The starting design is a 117-residue nanobody (VHH) against a bacterial HTH marR-type domain-containing protein.

Target: MAKRKKEIQVGVRNEKDIRREVIAAWKAAERGESPKRPVERIYFTDVATLLKTLTNRRYDLLHSLRHKGPMSARALSQLLERDYKNVHTDVKALLQIGLIETDKDGRFYVPWDRISTEIELAA

Starting nanobody: EVQLVESGGGLVQTGGSLRLSCTASGSNPFLNNMGWYRQVPGTQYELVAGIFVNDLTHYEDSVKGRFTISRDNAKNTLYLQMNSLKPEDTGMYYCAGRKLGERPLSWGQGTQVTVSS

The two are predicted to dock like this:
């Protein structure tokens, strides 16, 4: 079976539209339906929050983790030559929003091949 | 693969309280989006409450102000605090969740909540 390239969209949208999309998807499960959309979305309500979440250091972390494969936060801090406490904070933030995951051994990894960004200006 | 196990159901009088728990386990148990559904046998599932990425929460209108959803990510546990319970809250309560992406929901086996008059 050919592997589909995994993509996540990160963007800025107003809260009402975010709520409508998320709630609709979960209410579809009341009827036994599964979403067919191949792309997952993470939305923030404003650019400032997006930029505070996805900092340059966190992007560098994502890029390194994707290229080097699964590793512990300790190993990652050594690779990045950064303080462990700060790397651990970044890893937890990225885990919470879904940009990284853990495997069965507790190592962190990036499941995404592509992150695309859309910021709605007309909203 | 994720397994969800609910607990905390039971028999309670009208006006009482219950706290449901749902613990995720397995090889990769962290779930970005989680929620509670309930069902009276022979009826459609009803989404009761959800907690989603960026701490977005949702409550069904009939439970808003009475129920509170929360989670403890360190324990991979989802909670539903149910206050001021009414007989119409009676049903089987299911925990459900998923990681981001196209993955279908993982479902628990359910915990029975019975509210007597």
């Amino acid at each position: 079976m050919a592997k589909r390239k995994k993509e996540i969209q990160v963007g800025v949208r107003n809260e009402k539209d975010i709520r409508r999309e998320v709630i609709a998807a979960w209410k579809a499960a009341e009827r036994g339906e599964s979403p067919k959309r191949p792309v997952e979305r993470i939305y923030f309500t404003d650019v400032a929050t997006l930029l505070k979440t996805l900092t340059n250091r966190r992007y560098d972390l994502l890029h390194s983790l994707r290229h080097k494969g699964p590793m512990s936060a300790r190993a990652l801090s050594q690779l990045l030559e950064r303080d462990y406490k700060n790397v651990h904070t970044d890893v937890k933030a990225l885990l919470q929003i879904g940009l990284i995951e853990t495997d069965k051994d507790g190592r962190f990894y990036v499941p995404w091949d592509r992150i695309s960004t859309e910021i709605e200006l007309a909203a | 693969e994720v397994q969800l196990v609910e607990s905390g159901g039971g028999l309670v009088q009208t006006g009482g309280s219950l706290r449901l728990s749902c613990t995720a386990s397995g090889s990769n148990p962290f779930l970005n989006n989680m929620g509670w559904y309930r069902q009276v046998p022979g009826t459609q599932y009803e989404l009761v409450a959800g907690i989603f990425v960026n701490d977005l929460t949702h409550y069904e209108d009939s439970v808003k102000g009475r129920f509170t959803i929360s989670r403890d990510n360190a324990k991979n546990t989802l909670y539903l605090q149910m206050n001021s319970l009414k007989p119409e809250d009676t049903g089987m309560y299911y925990c459900a969740g998923r990681k981001l992406g196209e993955r279908p929901l993982s479902w628990g086996q359910g915990t029975q909540v019975t509210v007597s008059s």

All structures and binding effects here are computed from models of the complex, not measured. Numbering is sequential along each chain, not an antibody scheme.

The binder's CDR2 lies along the target helix bearing R19, V22, I23 and W26, and reaches target Y43 and I97. Binder N33, Y37, L47, F52 and L105 surround target W26. CDR1 meets the target around L95, Q96 and T102, while CDR3 forms salt bridges to target E40 and E101. Each step mutates the template, meaning the best design so far.

## Step 1: L100V and P104G

In CDR3, L100 packs against target E40, I42, G98 and W112, and P104 grazes target S34. Under L100V and P104G, predicted affinity goes up, and this becomes the template.

V100 keeps leucine's partners, and G104 brushes target A29. Binder F52 gains target I23, and binder Y37 trades its hydrogen bond to the target W26 backbone for bonds to W26 and E30. Binder Q44 loses target E30, as does the L47 backbone. A smaller side chain and a freer loop may let the binder settle differently.

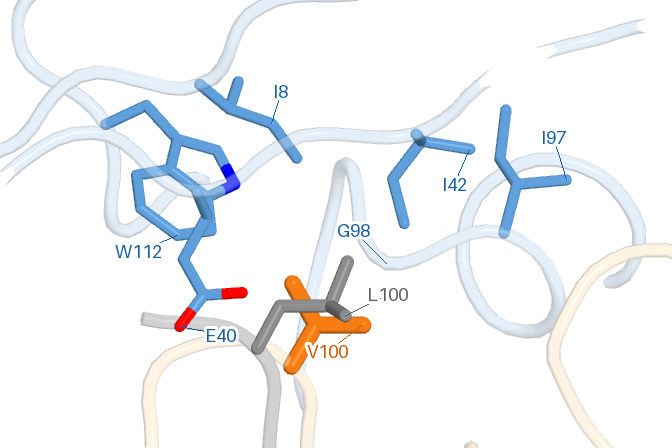
L100V near target E40, I42, G98 and W112, with the old side chain gray, the new one orange and target residues blue. Each close-up shows one of several predicted models, with close polar atoms joined by dashes; the text follows the consensus of the predictions, so the two can differ.

## Step 2: N54L and H58Y

In CDR2, N54 hydrogen-bonds to the target Y43 backbone and touches F44, while H58 rests on target I23. The outcome of N54L and H58Y is a predicted gain in binding, and both are carried forward.

L54 gives up the hydrogen bond but packs against target F44 and I97, and Y58 stays on I23. Leucine plausibly suits this nonpolar patch better, though the mutations are not tested separately.

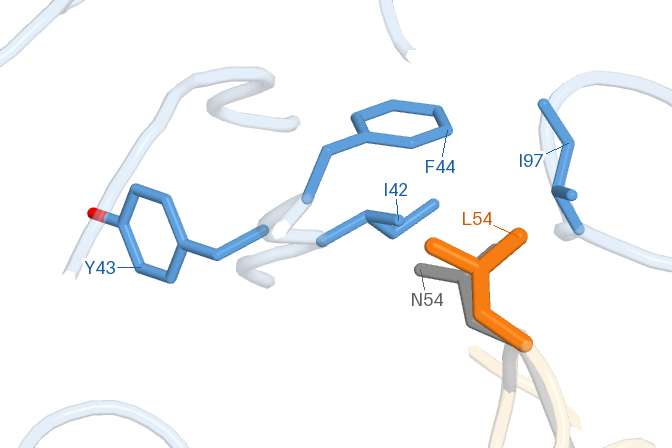
N54L beside target Y43, F44 and I97.

## Step 3: F30N and Y58W

F30 in CDR1 lies against target L95 and Q96, and Y58 against target I23. In this binder, F30N and Y58W leave modelled binding about the same, so the template stays.

N30 touches target L95 and hydrogen-bonds to its backbone, W58 adds target R19, and binder N73 picks up target Q96. These contacts may offset the lost phenyl ring.

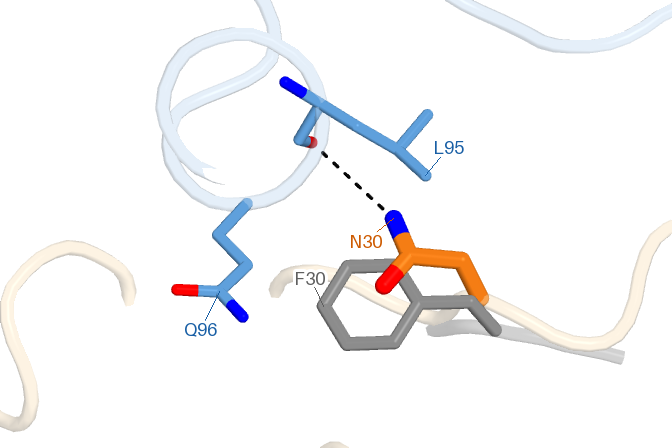
F30N beside target L95 and Q96.

## Step 4: N33V and K99R

N33 in CDR1 touches target W26, and K99 in CDR3 forms a salt bridge with target E101. The pair hurts predicted binding and is dropped.

V33 still meets W26, but R99 finds no lasting partner, and binder F52 loses target I23. The missing salt bridge is a likely cost: keeping the charge does not guarantee keeping the geometry.

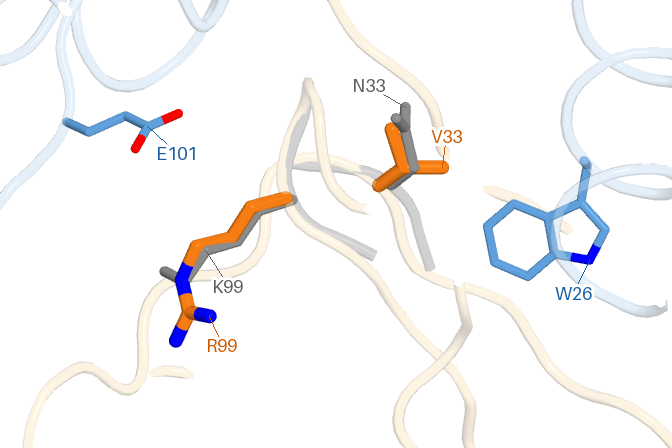
N33V and K99R with target W26 and E101.

## Step 5: N32M and L105M

N32 hydrogen-bonds to the backbone of target L95 and Q96, and L105 covers target W26, A29 and E30. Under N32M and L105M, predicted affinity falls sharply, and the template is unchanged.

The variant cannot be placed reliably, so there are no contacts to read. Methionine cannot reproduce asparagine's hydrogen bonds, which may matter, but either mutation could be responsible.

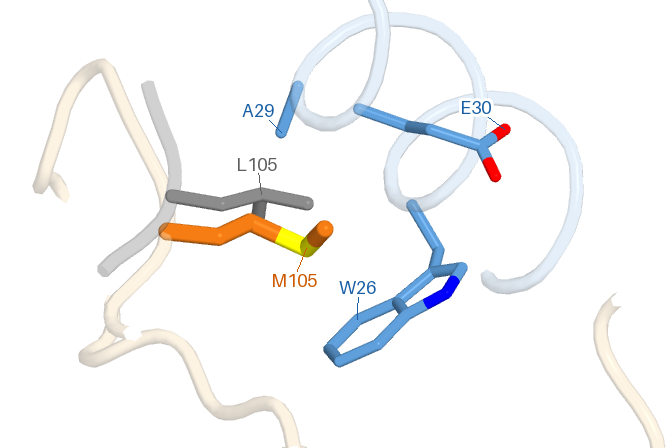
L105M with target W26, A29 and E30.

## Step 6: T57Q and G104F

T57 in CDR2 hydrogen-bonds to target R19 through its own backbone, and G104 only skims target A29. The outcome is no real change in computed binding, and neither mutation is kept.

Q57 retains the bond, which needs no particular side chain, and F104 reaches target G32. Both positions appear tolerant.

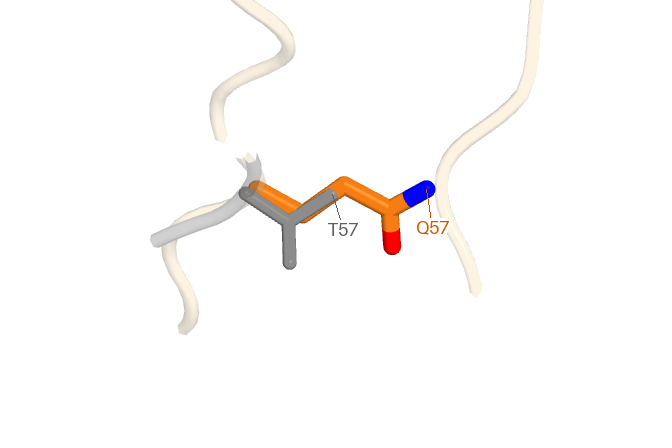
T57Q, with no target residue close enough to be drawn.

## Step 7: R98Y and V100Y

In CDR3, R98 touches target W26 and pairs with E40, while V100 sits against target E40, G98 and W112. In this binder, R98Y and V100Y greatly reduce predicted binding and are discarded.

Y98 replaces the salt bridge with a hydrogen bond and adds target A29, and Y100 adds target I8 and I42. However, binder N32 loses its bonds to target L95 and Q96, and binder N28 its packing on target T102. The added bulk may lever CDR1 away.

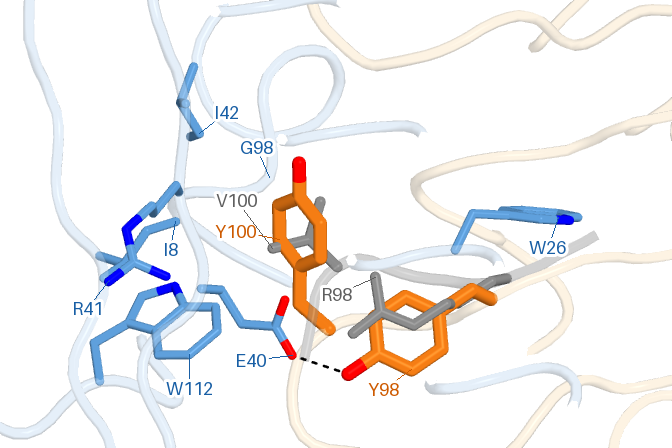
V100Y and R98Y among target I8, W26, E40, I42 and W112.

## Step 8: G101P and L105F

The backbone of G101 in CDR3 hydrogen-bonds to target E40, and L105 contacts target W26, A29 and E30. These mutations hurt modelled binding, so the template stands.

The binder shifts on the target. P101, which has no backbone NH to donate, instead packs against target I8, E40 and W112, and F105 loses E30. Binder Y37 and N32 also lose some of their hydrogen bonds, which the new packing apparently cannot repay.

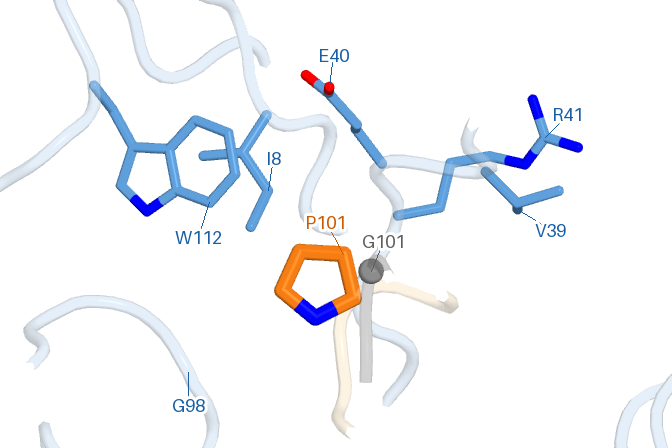
G101P near target I8, E40 and W112, with the old binder laid onto the new pose.

## Step 9: G97N and V100Y

G97 in CDR3 has only glancing contact with target W26, and V100 meets target E40, G98 and W112. Under G97N and V100Y, expected affinity goes down, and the pair is set aside.

N97 stays marginal, and Y100 trades target G98 for I42. Binder K99 loses its salt bridge, and binder N28 again loses packing on target T102. Both tyrosine variants suggest crowding at position 100, though neither isolates it.

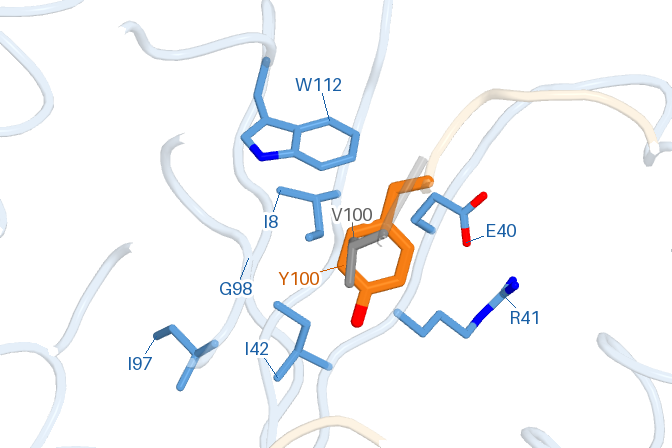
V100Y among target E40, I42, G98 and W112.

## Step 10: F52W and V53T

In CDR2, F52 spans target V22, I23 and W26, and V53 touches target I97. The outcome of F52W and V53T is a predicted loss of binding, and neither is kept.

W52 misses I23, T53 stays on I97, and binder A96 loses target W26. The larger ring may fit the helix less well, and threonine puts a hydroxyl beside a nonpolar partner.

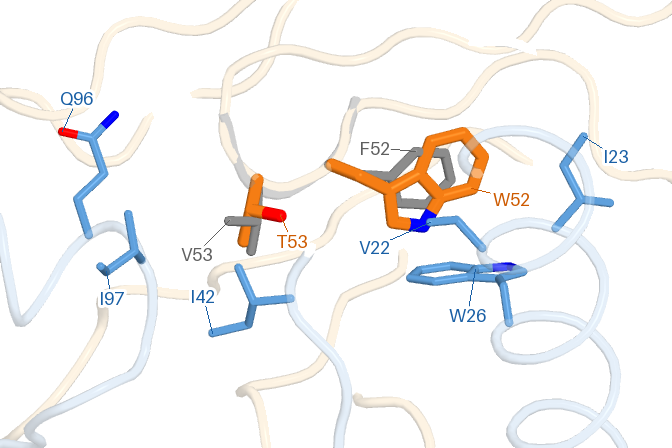
F52W and V53T with target V22, I23, W26 and I97.

## Step 11: F30D and V53W

F30 packs against target L95 and Q96, and V53 against target I97. In this binder, F30D and V53W reduce computed binding, leaving the template as it is.

D30 swaps its packing for a salt bridge with target K92. W53 adds target I42 and F44 and a hydrogen bond to the Y43 backbone. Yet binder N32 loses its bond to target L95, binder L56 leaves target V22, and the K99 salt bridge breaks. The local gains seem to disturb the wider fit.

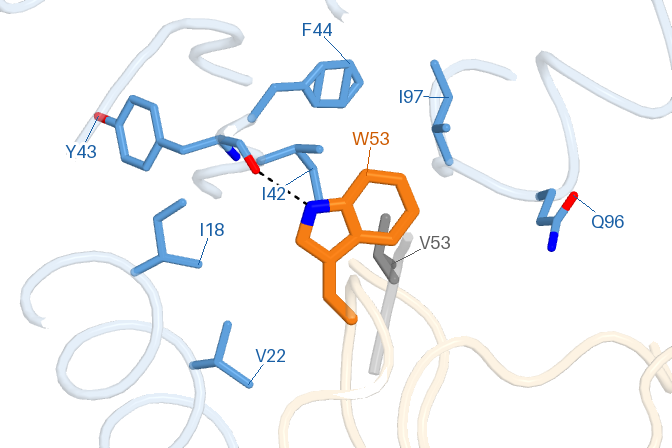
V53W among target I42, Y43, F44 and I97.

## Step 12: F30N and F52M

F30 rests on target L95 and Q96, and F52 on target V22, I23 and W26. Together, F30N and F52M badly hurt predicted binding and are dropped.

N30 makes little contact, M52 keeps only V22, and binder Y37 loses its hydrogen bond to target W26. Since F30N is tolerated alongside Y58W in step 3, suspicion falls mainly on removing the ring at position 52.

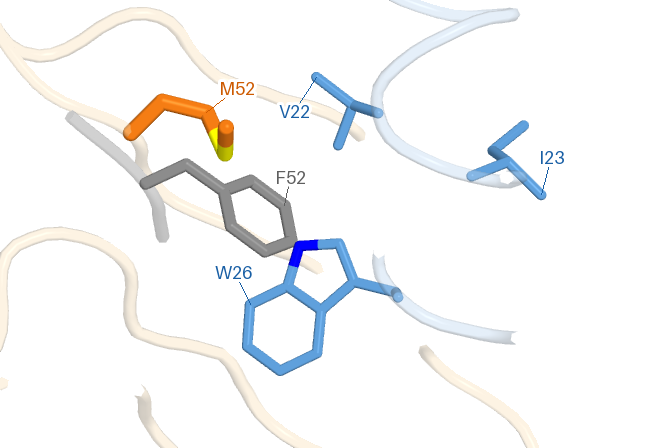
F52M beside target V22, I23 and W26.

## Step 13: N28W and F30P

N28 in CDR1 hydrogen-bonds to the side chain and backbone of target T102, and F30 contacts target L95 and Q96. Under N28W and F30P, modelled affinity drops steeply, and the template stays.

W28 packs against L95 and bonds to T102 only through its own backbone. P30 has no stable contact, although binder P29 now reaches L95. Adjacent prolines and the loss of a small polar anchor may distort the loop.

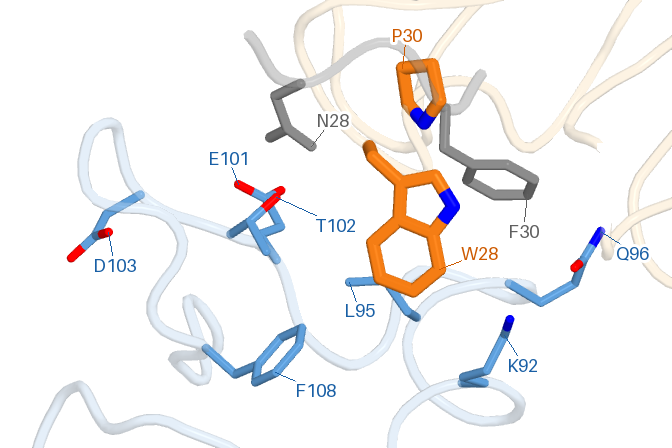
N28W and F30P near target L95, Q96 and T102.

## Step 14: N33H and V100R

N33 lies against target W26, and V100 against target E40, G98 and W112. The outcome of N33H and V100R is a large predicted loss of binding, and both are discarded.

No trustworthy pose emerges. Arginine might seem a match for target E40, but, like tyrosine, it may be too large here. Histidine could also crowd target W26.

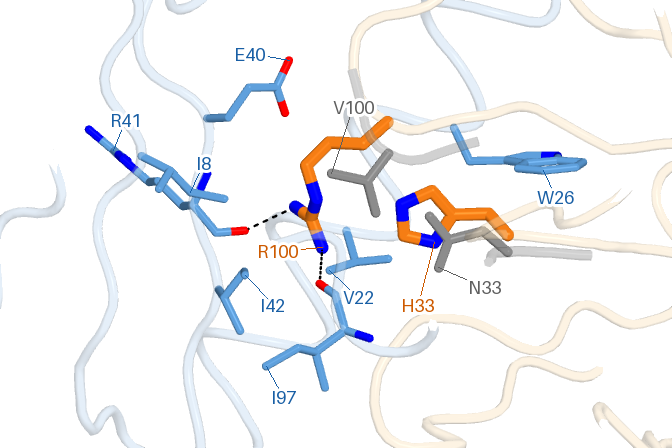
V100R and N33H with target W26, E40 and I42.

## Step 15: L54Q and Y58N

L54 contacts target F44 and I97, and Y58 covers target I23. In this binder, L54Q and Y58N reduce expected binding and are not kept.

Q54 restores the hydrogen bond to the target Y43 backbone but loses I97. N58 still touches I23, while binder F52 loses I23 and V53 loses I97. As in step 2, this surface seems to favor nonpolar packing over that hydrogen bond.

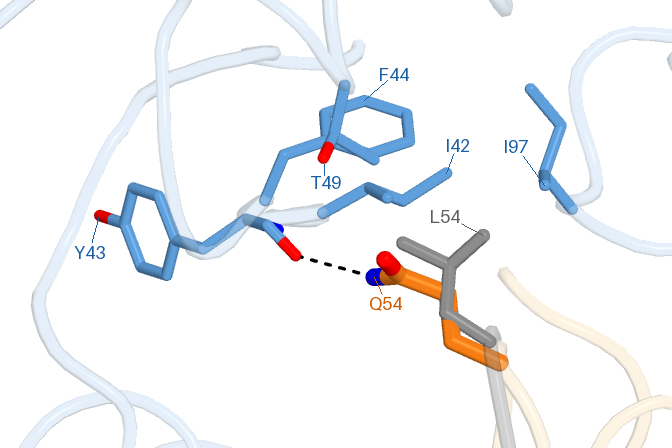
L54Q beside target Y43, F44 and I97.

## Step 16: R98W and K99W

R98 touches target W26 and forms a salt bridge with E40, and K99 forms one with target E101. The double mutation severely hurts predicted binding, so the template stands.

The model gives no dependable placement. Replacing both positive charges with bulky rings plausibly suits these acidic partners poorly.

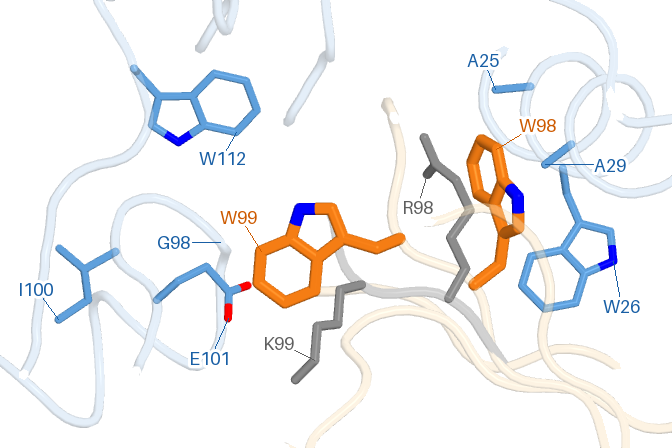
R98W and K99W near target W26 and E101, with the variant laid onto the earlier design's pose.

## Step 17: L54D and K99G

L54 sits on target F44 and I97, and K99 pairs with target E101. Under L54D and K99G, computed affinity goes far down, and the pair is dropped.

The pose is too uncertain to interpret. Aspartate brings charge to a nonpolar patch and glycine cannot form the salt bridge, so either could account for the loss.

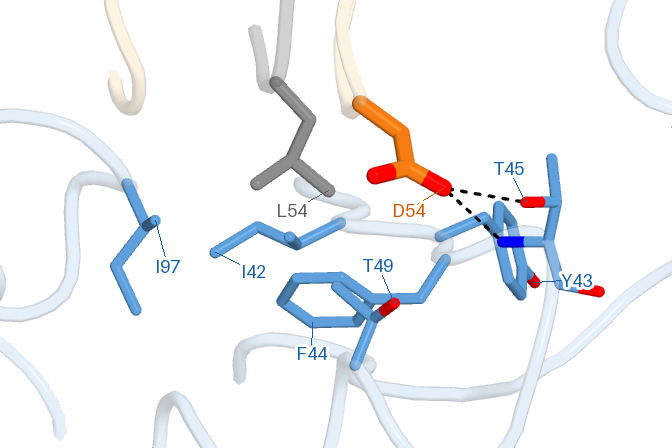
L54D near target F44 and I97.

## Step 18: R98K and R103Y

R98 contacts target W26 and pairs with E40, while R103, also in CDR3, hydrogen-bonds to the target G32 backbone. The outcome of R98K and R103Y is a predicted gain in binding, and this becomes the template.

K98 packs against target W26 and A29 without the salt bridge, and Y103 trades the hydrogen bond for packing on target S34 and P35. Binder A96 loses target W26. A ring against proline is often favorable and may contribute, and the bridge to E40 appears dispensable.

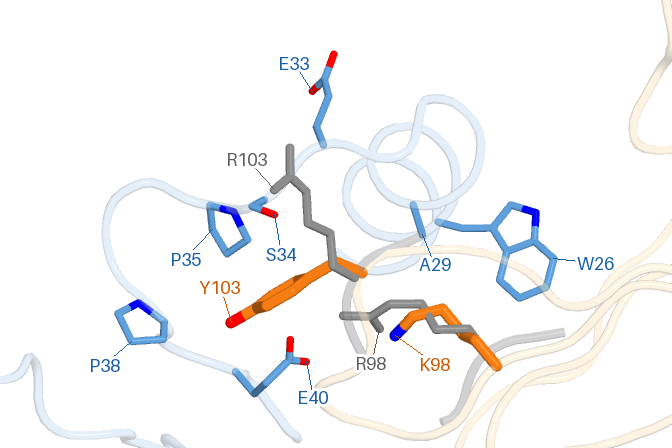
R103Y and R98K with target W26, A29, S34, P35 and E40.

## Step 19: F52L and L56F

In CDR2, F52 covers target V22, I23 and W26, and L56 covers target I18, R19 and V22. In this binder, F52L and L56F strongly reduce modelled binding and are discarded.

L52 keeps only V22, and F56 moves to target E15 and I18. Binder K98 gains a salt bridge to target E40, but binder N33 loses its packing on target W26 and Y37 its hydrogen bond there. As with methionine, a non-aromatic residue at 52 seems to leave W26 poorly covered.

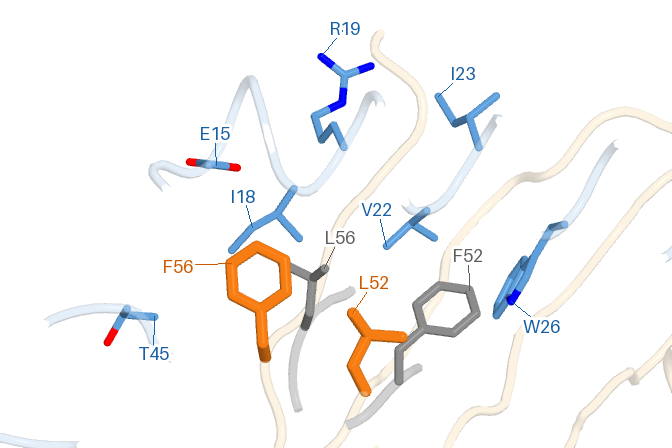
L56F and F52L along target E15, I18, V22, I23 and W26.

## The final design

The best design comes from step 18 and carries N54L, H58Y, R98K, L100V, R103Y and P104G. Its interface is modelled with confidence, and it is predicted to bind far better than the start.

Final nanobody: EVQLVESGGGLVQTGGSLRLSCTASGSNPFLNNMGWYRQVPGTQYELVAGIFVLDLTYYEDSVKGRFTISRDNAKNTLYLQMNSLKPEDTGMYYCAGKKVGEYGLSWGQGTQVTVSS

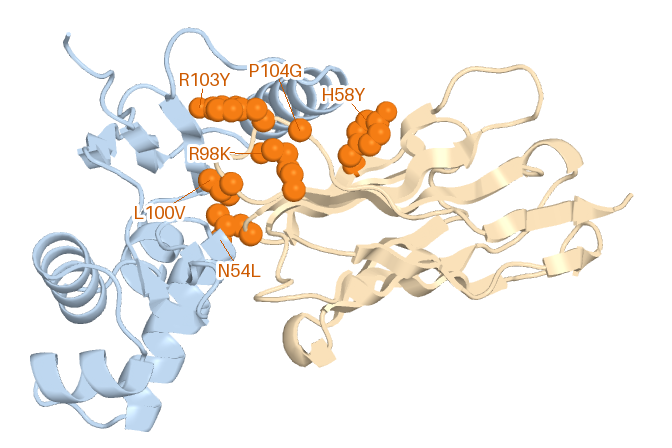
The final complex, with the target pale blue, the binder pale orange and side chains that differ from the start as orange spheres.

## What the predictions favor

Mutations come in pairs, so these preferences are inferred. The predictions favor enclosing target W26 with binder N33, Y37, F52, K98 and L105, with phenylalanine at 52 also spanning target V22 and I23. The rest of CDR2 suits nonpolar packing: V53 and L54 on the target I97 and F44 patch, L56 along the helix, and an aromatic residue at 58 on target I23.

CDR1 favors asparagines at 28 and 32, for target T102 and the L95 and Q96 backbone. CDR3 favors lysine at 99 for target E101, compact valine at 100, glycine at 101 and tyrosine at 103 against target P35. Binder positions 57 and 104 look permissive.

The predictions argue against replacing F52, making position 54 polar or charged, removing K99, and putting bulky residues at 98 or 100. Extra local contacts tend not to pay when they cost the CDR1 hydrogen bonds or the cover over target W26.